Target, an ASCH domain-containing protein from Methanoregula sp.: MAPGGGVMLLFKPYHVWPIWMKEKTETRRLWKRQRAILGSRHQAQTKMYSNEYFAKLDIIEIYQQPLGAMTEQDAKAEGGYTLAQYRHVLEEINGTPWDDKQVVFVVRFEKVPFDHYGTVQQPWLTKEGLQLQNLYLNHLDAVRGACSA

Starting design, a 71-residue minibinder: EEDDIADTPAGRALNRENFQQIMQDIVDDYHASGDPARTRRVYSRQADRLRRQGRITARTHRLIMNFLEDL

Computed backbone of the complex, before any changes:
């Protein structure tokens, strides 16, 4: 199997920072068929029709899980969320109500170290990178506000 | 991981302010010094200090350390 044989992985802009910081190490996908390849390297992007990527991710585990089987640690691995917070985020991303019986693909990944000489710069070392920190922190504040109990 | 800062609006604001400030300082020092090893050492100590002083959460400390490791 050729390296990077799957499609690129698309993420919301507010997930860039936690992926860079290795807080987000999993992504749950409502794919009909598996689109990531175990043991391969995928480009992580925020725009579908672009050659720009913000990271490369090595896929180290793929499995299927009903959403109702998620734990607090699973939600933390999705980007530093509690389970209640992640439920809210996933409903917004997918535009559908949470269903405990919904089976998803769980893609666990490790961020490839930045390549100083490649096409992946160290973008977090820029003012734009710090703006992505704010985007993530603002996102967390909004999610906390929506989930206060 | 243990969170020593109270999860209140004031505690979250304190954590966020210190997180944003140290990240700005790290980026500024990295560019001014051109010495990633120095930046990593100096700001690892600063992150440890902020954690000990209760000004950032354990989670934030971990994230800063992950950031510094990638310099």
């Amino acid at each position: 199997m050729a390296p990077g044989g799957g499609v690129m992985l698309l993420f919301k802009p507010y997930h860039v920072w936690p992926i860079w910081m290795k807080e987000k190490t999993e992504t749950r996908r409502l794919w009909k068929r598996q689109r990531a390849i175990l043991g391969s390297r995928h480009q992580a992007q925020t725009k579908m029709y672009s050659n720009e990527y913000f990271a490369k991710l090595d896929i180290i585990e793929i499995y299927q899980q009903p959403l109702g089987a998620m734990t607090e640690q699973d939600a933390k691995a999705e980007g530093g969320y509690t389970l209640a917070q992640y439920r809210h985020v996933l409903e917004e991303i997918n535009g559908t109500p949470w269903d405990d019986k919904q089976v998803v693909f769980v893609v666990r990944f490790e961020k490839v170290p930045f390549d100083h000489y490649g096409t992946v710069q160290q973008p977090w070392l820029t003012k734009e990178g710090l703006q992505l920190q704010n985007l993530y922190l603002n996102h967390l504040d909004a999610v906390r506000g929506a989930c206060s109990a | 991981e243990e969170d020593d800062i109270a999860d209140t609006p004031a505690g979250r604001a304190l954590n966020r302010e210190n997180f944003q400030q140290i990240m700005q300082d790290i980026v500024d020092d990295y560019h001014a010094s051109g010495d990633p090893a120095r930046t990593r050492r100096v700001y690892s100590r600063q992150a440890d200090r902020l954690r000990r002083q209760g000004r950032i959460t354990a989670r934030t400390h971990r994230l800063i350390m992950n950031f510094l490791e990638d310099l």

All structures and binding effects described here are computed predictions, not measurements.

## Round 1: F19K and F67V

Binder F19, in helix 1, rests against target L137, while binder F67, in helix 3, nestles among target W17, M21, W124 and L125. Bottom line on F19K with F67V: much poorer predicted binding. The variant cannot be placed reliably on the target. Putting a charge against leucine and shrinking a hydrophobic anchor could each be costly, and the pair does not separate them. Both are dropped.

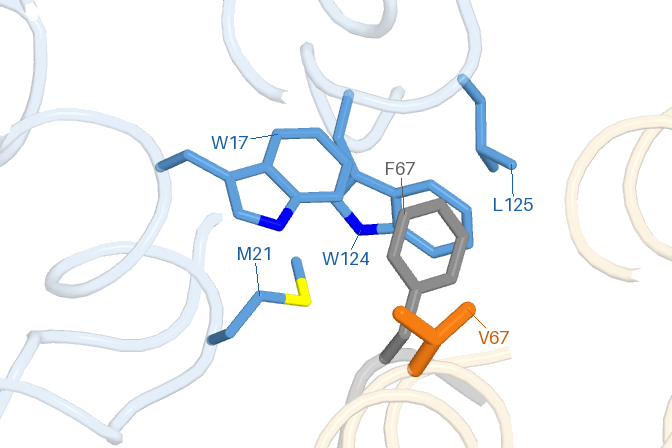
F67V beside target W17, M21, W124 and L125, with the old side chain gray, the new one orange and target residues blue. Dashes in these pictures mark polar contacts in a single prediction; the text counts only contacts that most of the models share.

## Round 2: L63M and D70Q

In binder helix 3, L63 touches target E23, and D70 forms salt bridges with target K22 and K111. On the matter of L63M with D70Q, predicted binding improves. M63 reaches target M21 as well as E23. Q70 hydrogen-bonds to target K111 and the W20 backbone, and touches F114. The longer side chains probably fit this surface more closely, though the credit belongs to the pair. Both are carried forward.

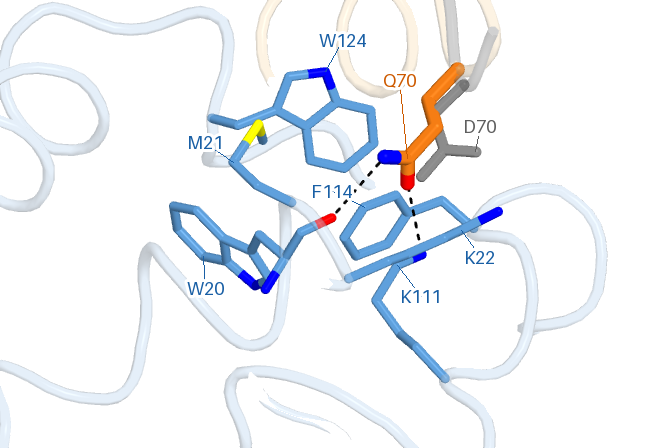
D70Q with target W20, M21, K22, K111, F114 and W124.

## Round 3: R16Y

Binder R16, in helix 1, lies along target L137, hydrogen-bonds to N138 and pairs with the charge of D141. R16Y, within the binding region, is predicted to disfavor binding. Tyrosine still covers L137 and hydrogen-bonds to D141, but the salt bridge and the N138 bond disappear. A neutral ring seems a poor substitute for a flexible cation here, and R16 stays.

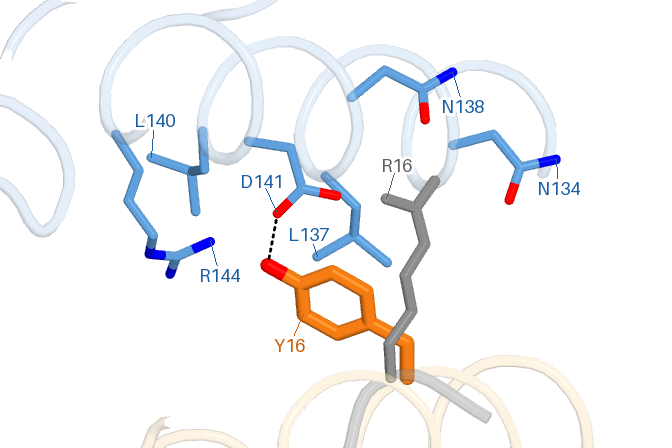
R16Y with target N134, L137, N138, L140, D141 and R144.

## Round 4: D3R and L14E

Binder D3 sits in the N-terminal loop and L14 in helix 1, neither in lasting contact with the target. Think of D3R with L14E as a neutral change for predicted binding. The new residues also stay clear of the target, which probably explains why altering their charge matters so little. Neither is kept.

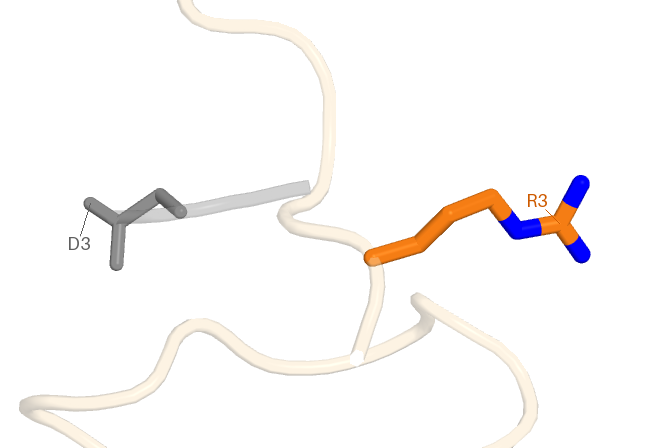
D3R, with the old binder laid onto the new pose and no target residue near enough to draw.

## Round 5: H31M

Binder H31, in helix 1, hydrogen-bonds to the backbone of target L125. Bottom line on H31M: much poorer predicted binding. Methionine cannot replace that bond and finds no stable partner. Farther away, binder R59 loses its links to target E23 and Y136, and binder Q70 shifts from F114 to W124. The histidine may help position the whole binder, and it is retained.

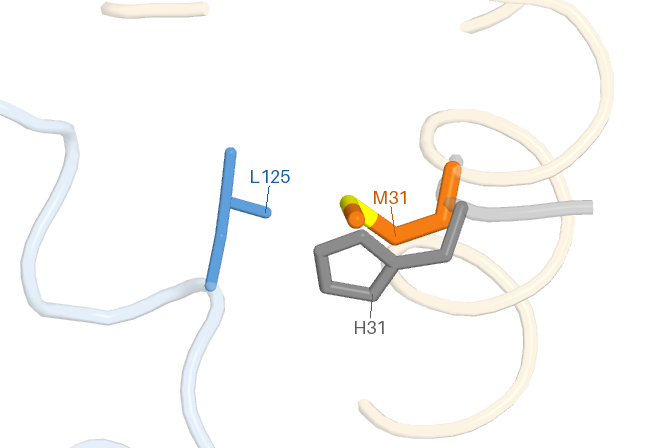
H31M beside target L125.

## Round 6: L71Y

Binder L71, the C-terminal residue just beyond helix 3, leans on target L125. On the matter of L71Y, predicted binding suffers badly. Tyrosine still touches L125, while binder F19 loses contact with target Q133. These small changes do not explain so large a drop, although a bulky ring with a polar tip may fit poorly here. L71 stays.

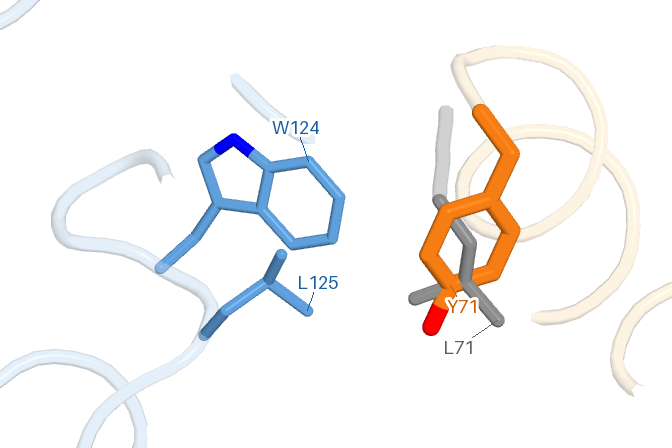
L71Y with target W124 and L125.

## Round 7: Q70D

Binder Q70 hydrogen-bonds to target K111 and the W20 backbone, and touches F114. Q70D, restoring the starting residue within the binding region, is predicted to disfavor binding. The salt bridges to K22 and K111 return, but the backbone bond and F114 contact go. Since M63 is unchanged, this isolates a benefit of glutamine, which stays. Its reach and ability to donate a hydrogen bond probably outweigh charge pairing with these lysines.

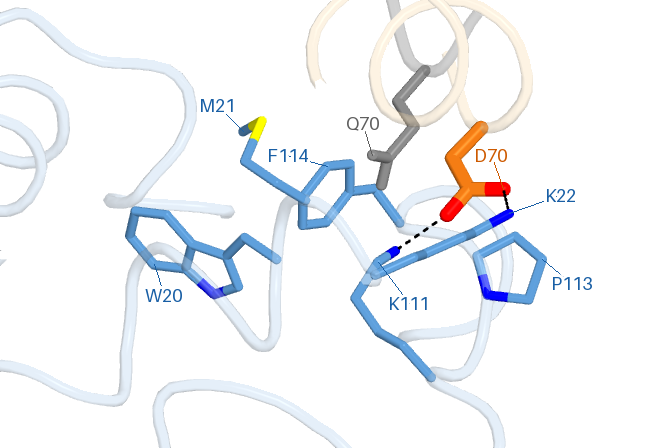
Q70D with target W20, M21, K22, K111, P113 and F114.

## Round 8: Y30F and R62K

Binder Y30, in helix 1, lies against target L125, and binder R62, in helix 3, forms a salt bridge with target E23. Think of Y30F with R62K as a downgrade to predicted binding. F30 preserves the L125 contact, but the shorter K62 no longer engages the target. The lost salt bridge is a plausible cause, though the missing tyrosine hydroxyl may also matter. Both mutations are discarded.

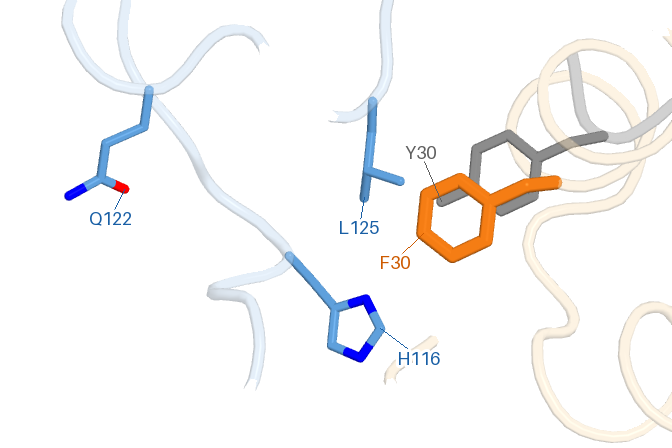
Y30F with target H116, Q122 and L125.

## Round 9: H31F and F67D

In the best design so far, binder H31 bonds to the target's L125 backbone, and binder F67 sits against target M21 and L125. Bottom line on H31F with F67D: much poorer predicted binding. No reliable bound arrangement emerges. Phenylalanine cannot supply the histidine's hydrogen bond, and aspartate brings a charge to a hydrophobic patch. Either could be responsible, and neither is kept.

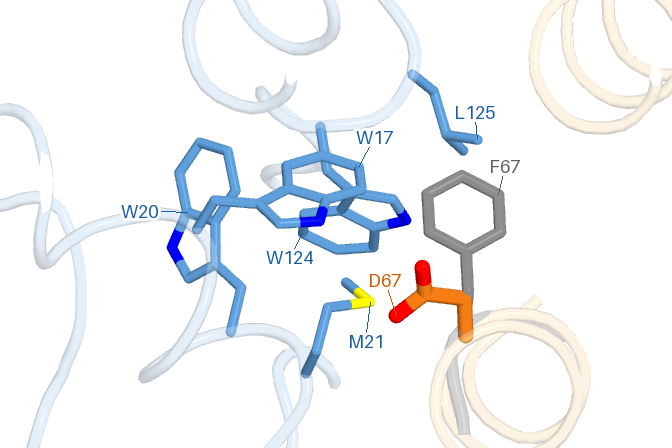
F67D with target W17, W20, M21, W124 and L125, the variant laid onto the earlier design's pose.

## Round 10: R16K and Q70D

Binder R16 engages target L137, N138 and D141, while binder Q70 meets target W20, K111 and F114. On the matter of R16K with Q70D, predicted binding suffers. K16 reproduces the arginine's contacts. D70 pairs with target K22 and K111 and touches P113, but lacks the W20 bond. Q70D alone is already unfavorable, so this round says little against lysine at 16. The pair is dropped.

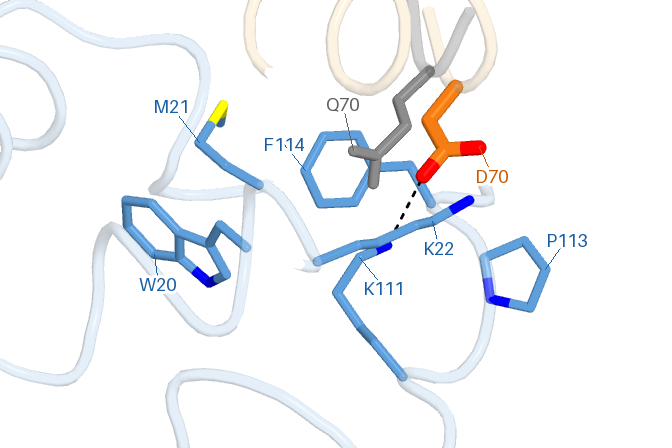
Q70D with target W20, M21, K22, K111, P113 and F114.

## Round 11: R16A

Binder R16 uses its aliphatic stem against target L137 and its charged tip at N138 and D141. R16A, within the binding region, is predicted to disfavor binding strongly. Alanine only grazes L137 and makes no polar bonds, and binder R59 again lets go of target E23 and Y136. The loss exceeds that with tyrosine, suggesting that length and polar bonding matter here along with charge. R16 stays.

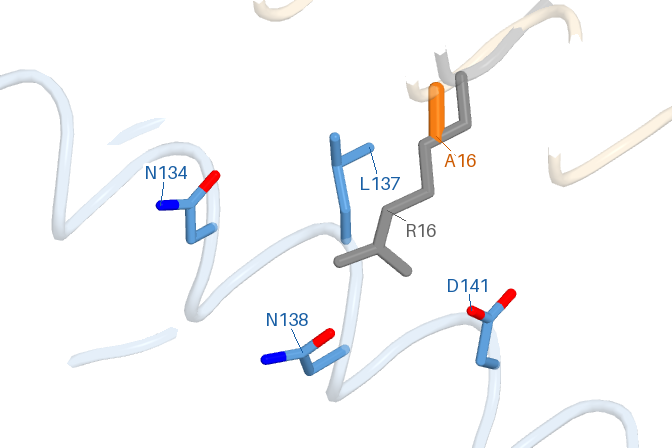
R16A with target N134, L137, N138 and D141.

## Round 12: R16K and F19M

Binder R16 spans target L137, N138 and D141, and one helical turn along, binder F19 rests on target Q133 and L137. Think of R16K with F19M as a downgrade to predicted binding. Both new residues keep those partners, while binder Q70 moves from target F114 to W124. The contacts offer no clear explanation, though the flat guanidinium or the aromatic ring may fit better than its replacement. Neither mutation is kept.

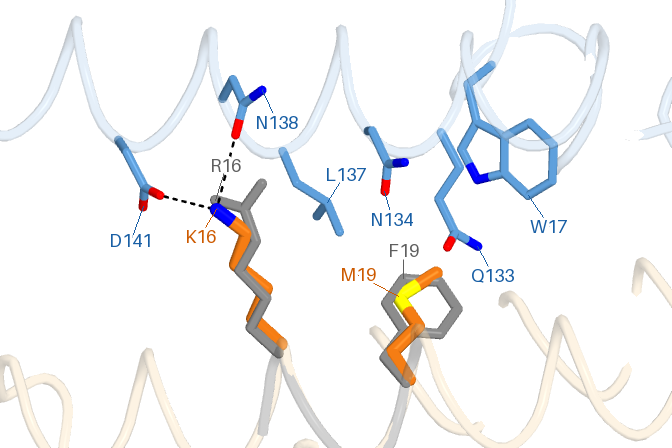
R16K and F19M with target W17, Q133, N134, L137, N138 and D141.

## Round 13: M23T

Binder M23, in helix 1, touches target W17 and Q133. Bottom line on M23T: improved predicted binding. Threonine stays against Q133 and adds a hydrogen bond to it. Binder F19 now reaches target W17, M63 reaches Y136, and N66 settles against M21. A smaller polar residue probably lets its neighbors sit closer. The gain comes despite binder R59 losing target E23 and Y136, so those links appear dispensable. T23 is carried forward.

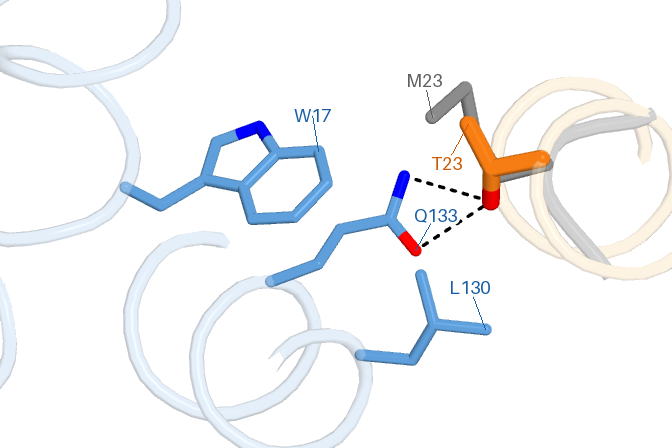
M23T with target W17, L130 and Q133.

## Round 14: R12L

Binder R12, in helix 1, lies against target R144, bringing like charges together. On the matter of R12L, predicted binding is essentially unaffected. Leucine keeps the contact and removes the charge pairing. Any repulsion is probably mild, perhaps because water screens it. R12 remains.

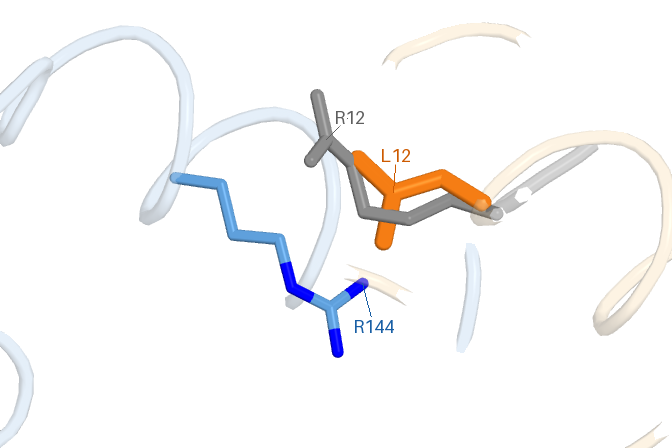
R12L beside target R144.

## Round 15: V27G and R62L

Binder V27, in helix 1, fits against target L125 and L130, while binder R62 pairs with target E23. V27G with R62L, within the binding region, is predicted to disfavor binding strongly. G27 hardly reaches L125, and L62 has no lasting contact. Binder H31 also loses its bond to the L125 backbone, although binder R59 picks up E23. Lost packing, a helix loosened by glycine and the missing arginine could all contribute. Both mutations are discarded.

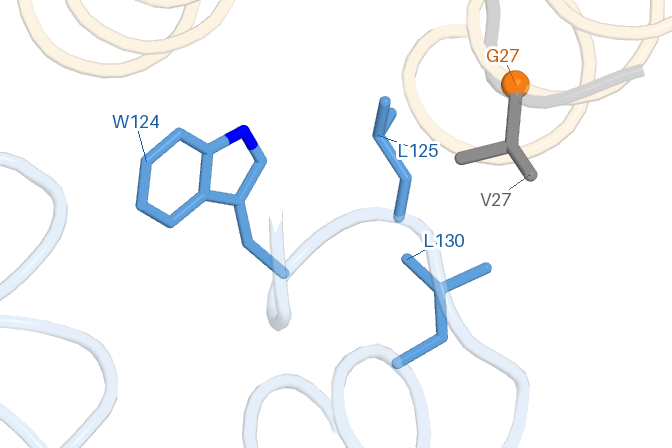
V27G with target W124, L125 and L130.

## Round 16: R12L and P36A

Binder R12 sits against target R144, and binder P36, in helix 2, has no regular target partner. Think of R12L with P36A as neutral for predicted binding. L12 again touches R144, and A36 stays out of contact. Both positions seem tolerant of these changes, and neither mutation is kept.

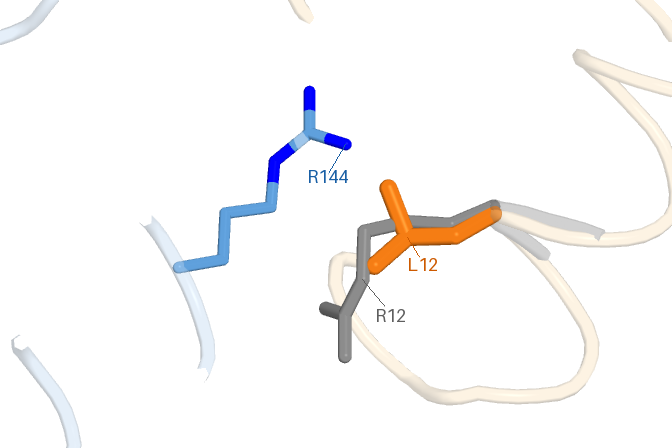
R12L beside target R144.

## Round 17: F19Y and V42R

Binder F19 now lies against target W17 and L137, while binder V42, in helix 2, is off the interface. Bottom line on F19Y with V42R: improved predicted binding. Y19 hydrogen-bonds to W17 and covers Q133 and L137, and binder T23 gains contact with W17. R42 remains away from the target. Adding a hydroxyl while keeping the ring is the likelier explanation, but neither mutation is tested alone. Both are carried forward.

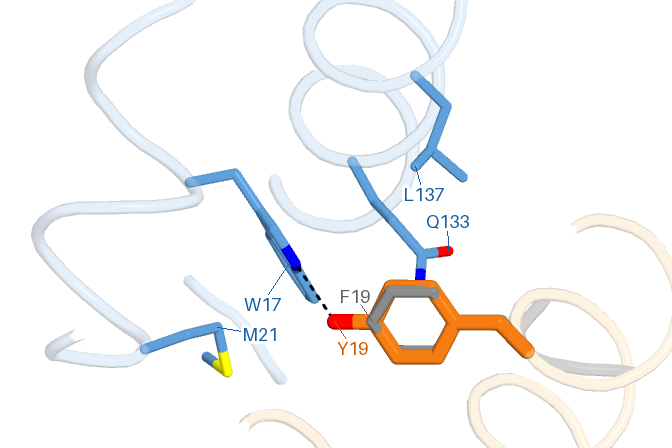
F19Y with target W17, M21, Q133 and L137.

## Round 18: R62K and Q70K

Binder R62 pairs with target E23, and binder Q70 bonds to target K111 and the W20 backbone while touching W124. On the matter of R62K with Q70K, predicted binding suffers badly. K62 again fails to hold E23. K70 lies against target M21 and W124 and makes backbone hydrogen bonds with Q122 and W124, abandoning W20 and K111. Repulsion from the target's lysines may compound the lost salt bridge. The pair is dropped.

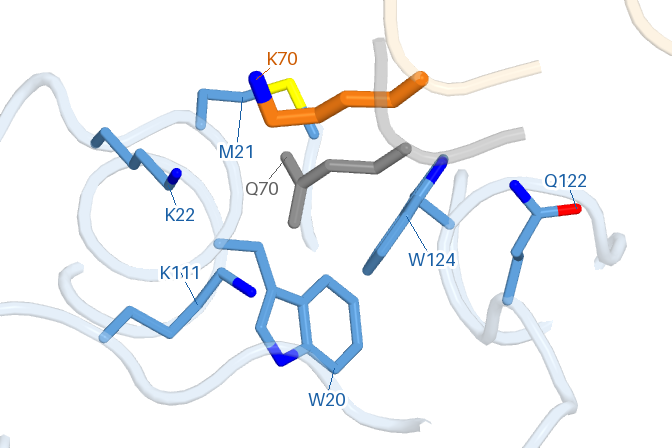
Q70K with target W20, M21, K22, K111, Q122 and W124.

## Round 19: M63F and Q70D

Binder M63 fits among target M21, E23 and Y136, and binder Q70 meets target W20, K111 and W124. M63F with Q70D, within the binding region, is predicted to disfavor binding strongly. F63 keeps E23 and Y136 but misses M21. D70 pairs with target K22 and stays against W124, but loses W20 and K111. The rigid ring may add to the known cost of aspartate, though it is not tested alone. Neither is kept.

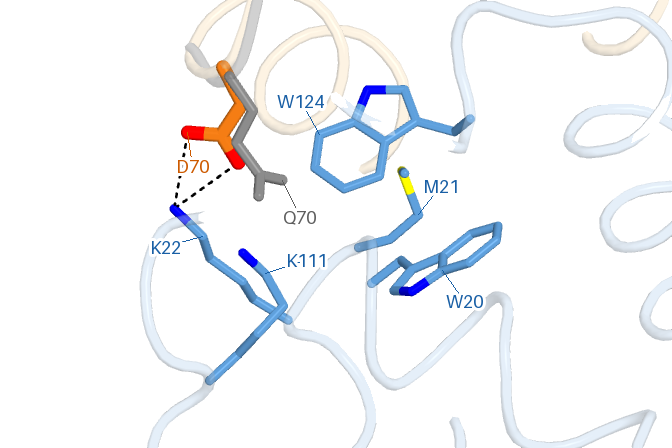
Q70D with target W20, M21, K22, K111 and W124.

## What the predictions favor

The overall best design comes from round 17. It carries F19Y, M23T, V42R, L63M and D70Q, and is predicted to bind far better than the start, with a confidently modelled interface.

Final design: EEDDIADTPAGRALNRENYQQITQDIVDDYHASGDPARTRRRYSRQADRLRRQGRITARTHRMIMNFLEQL

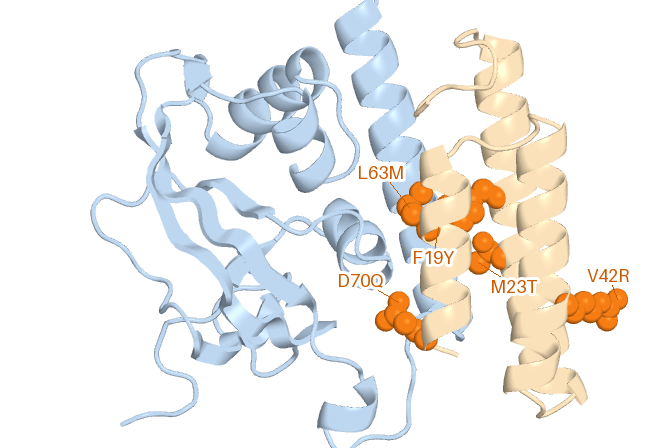
The final complex, with the target pale blue, the binder pale orange and side chains that differ from the start as orange spheres.

Along binder helix 1, the predictions favor arginine at 16, spanning target L137, N138 and D141, and a small hydroxyl-bearing threonine at 23, facing Q133. Position 19 appears to suit an aromatic ring, with tyrosine able to bond to target W17. Histidine at 31 supplies a hydrogen bond to the target's L125 backbone.

The target's hydrophobic surface around W17, M21, W124, L125 and L130 is covered by binder V27, Y30, F67 and L71. In helix 3, the favored combination also includes arginine at 62 for target E23, flexible methionine at 63, and neutral glutamine at 70 for K111 and the W20 backbone. The evidence at 19, 27, 30, 62, 63 and 67 comes only from paired mutations and is less certain.

The predictions argue against alanine or tyrosine at 16, methionine at 31, aspartate at 70 and tyrosine at 71. More tentatively, they warn against shrinking hydrophobic anchors, putting charges in their place, or using lysine at 62 or 70. The changes tried at binder positions 3, 12, 14 and 36 make little predicted difference.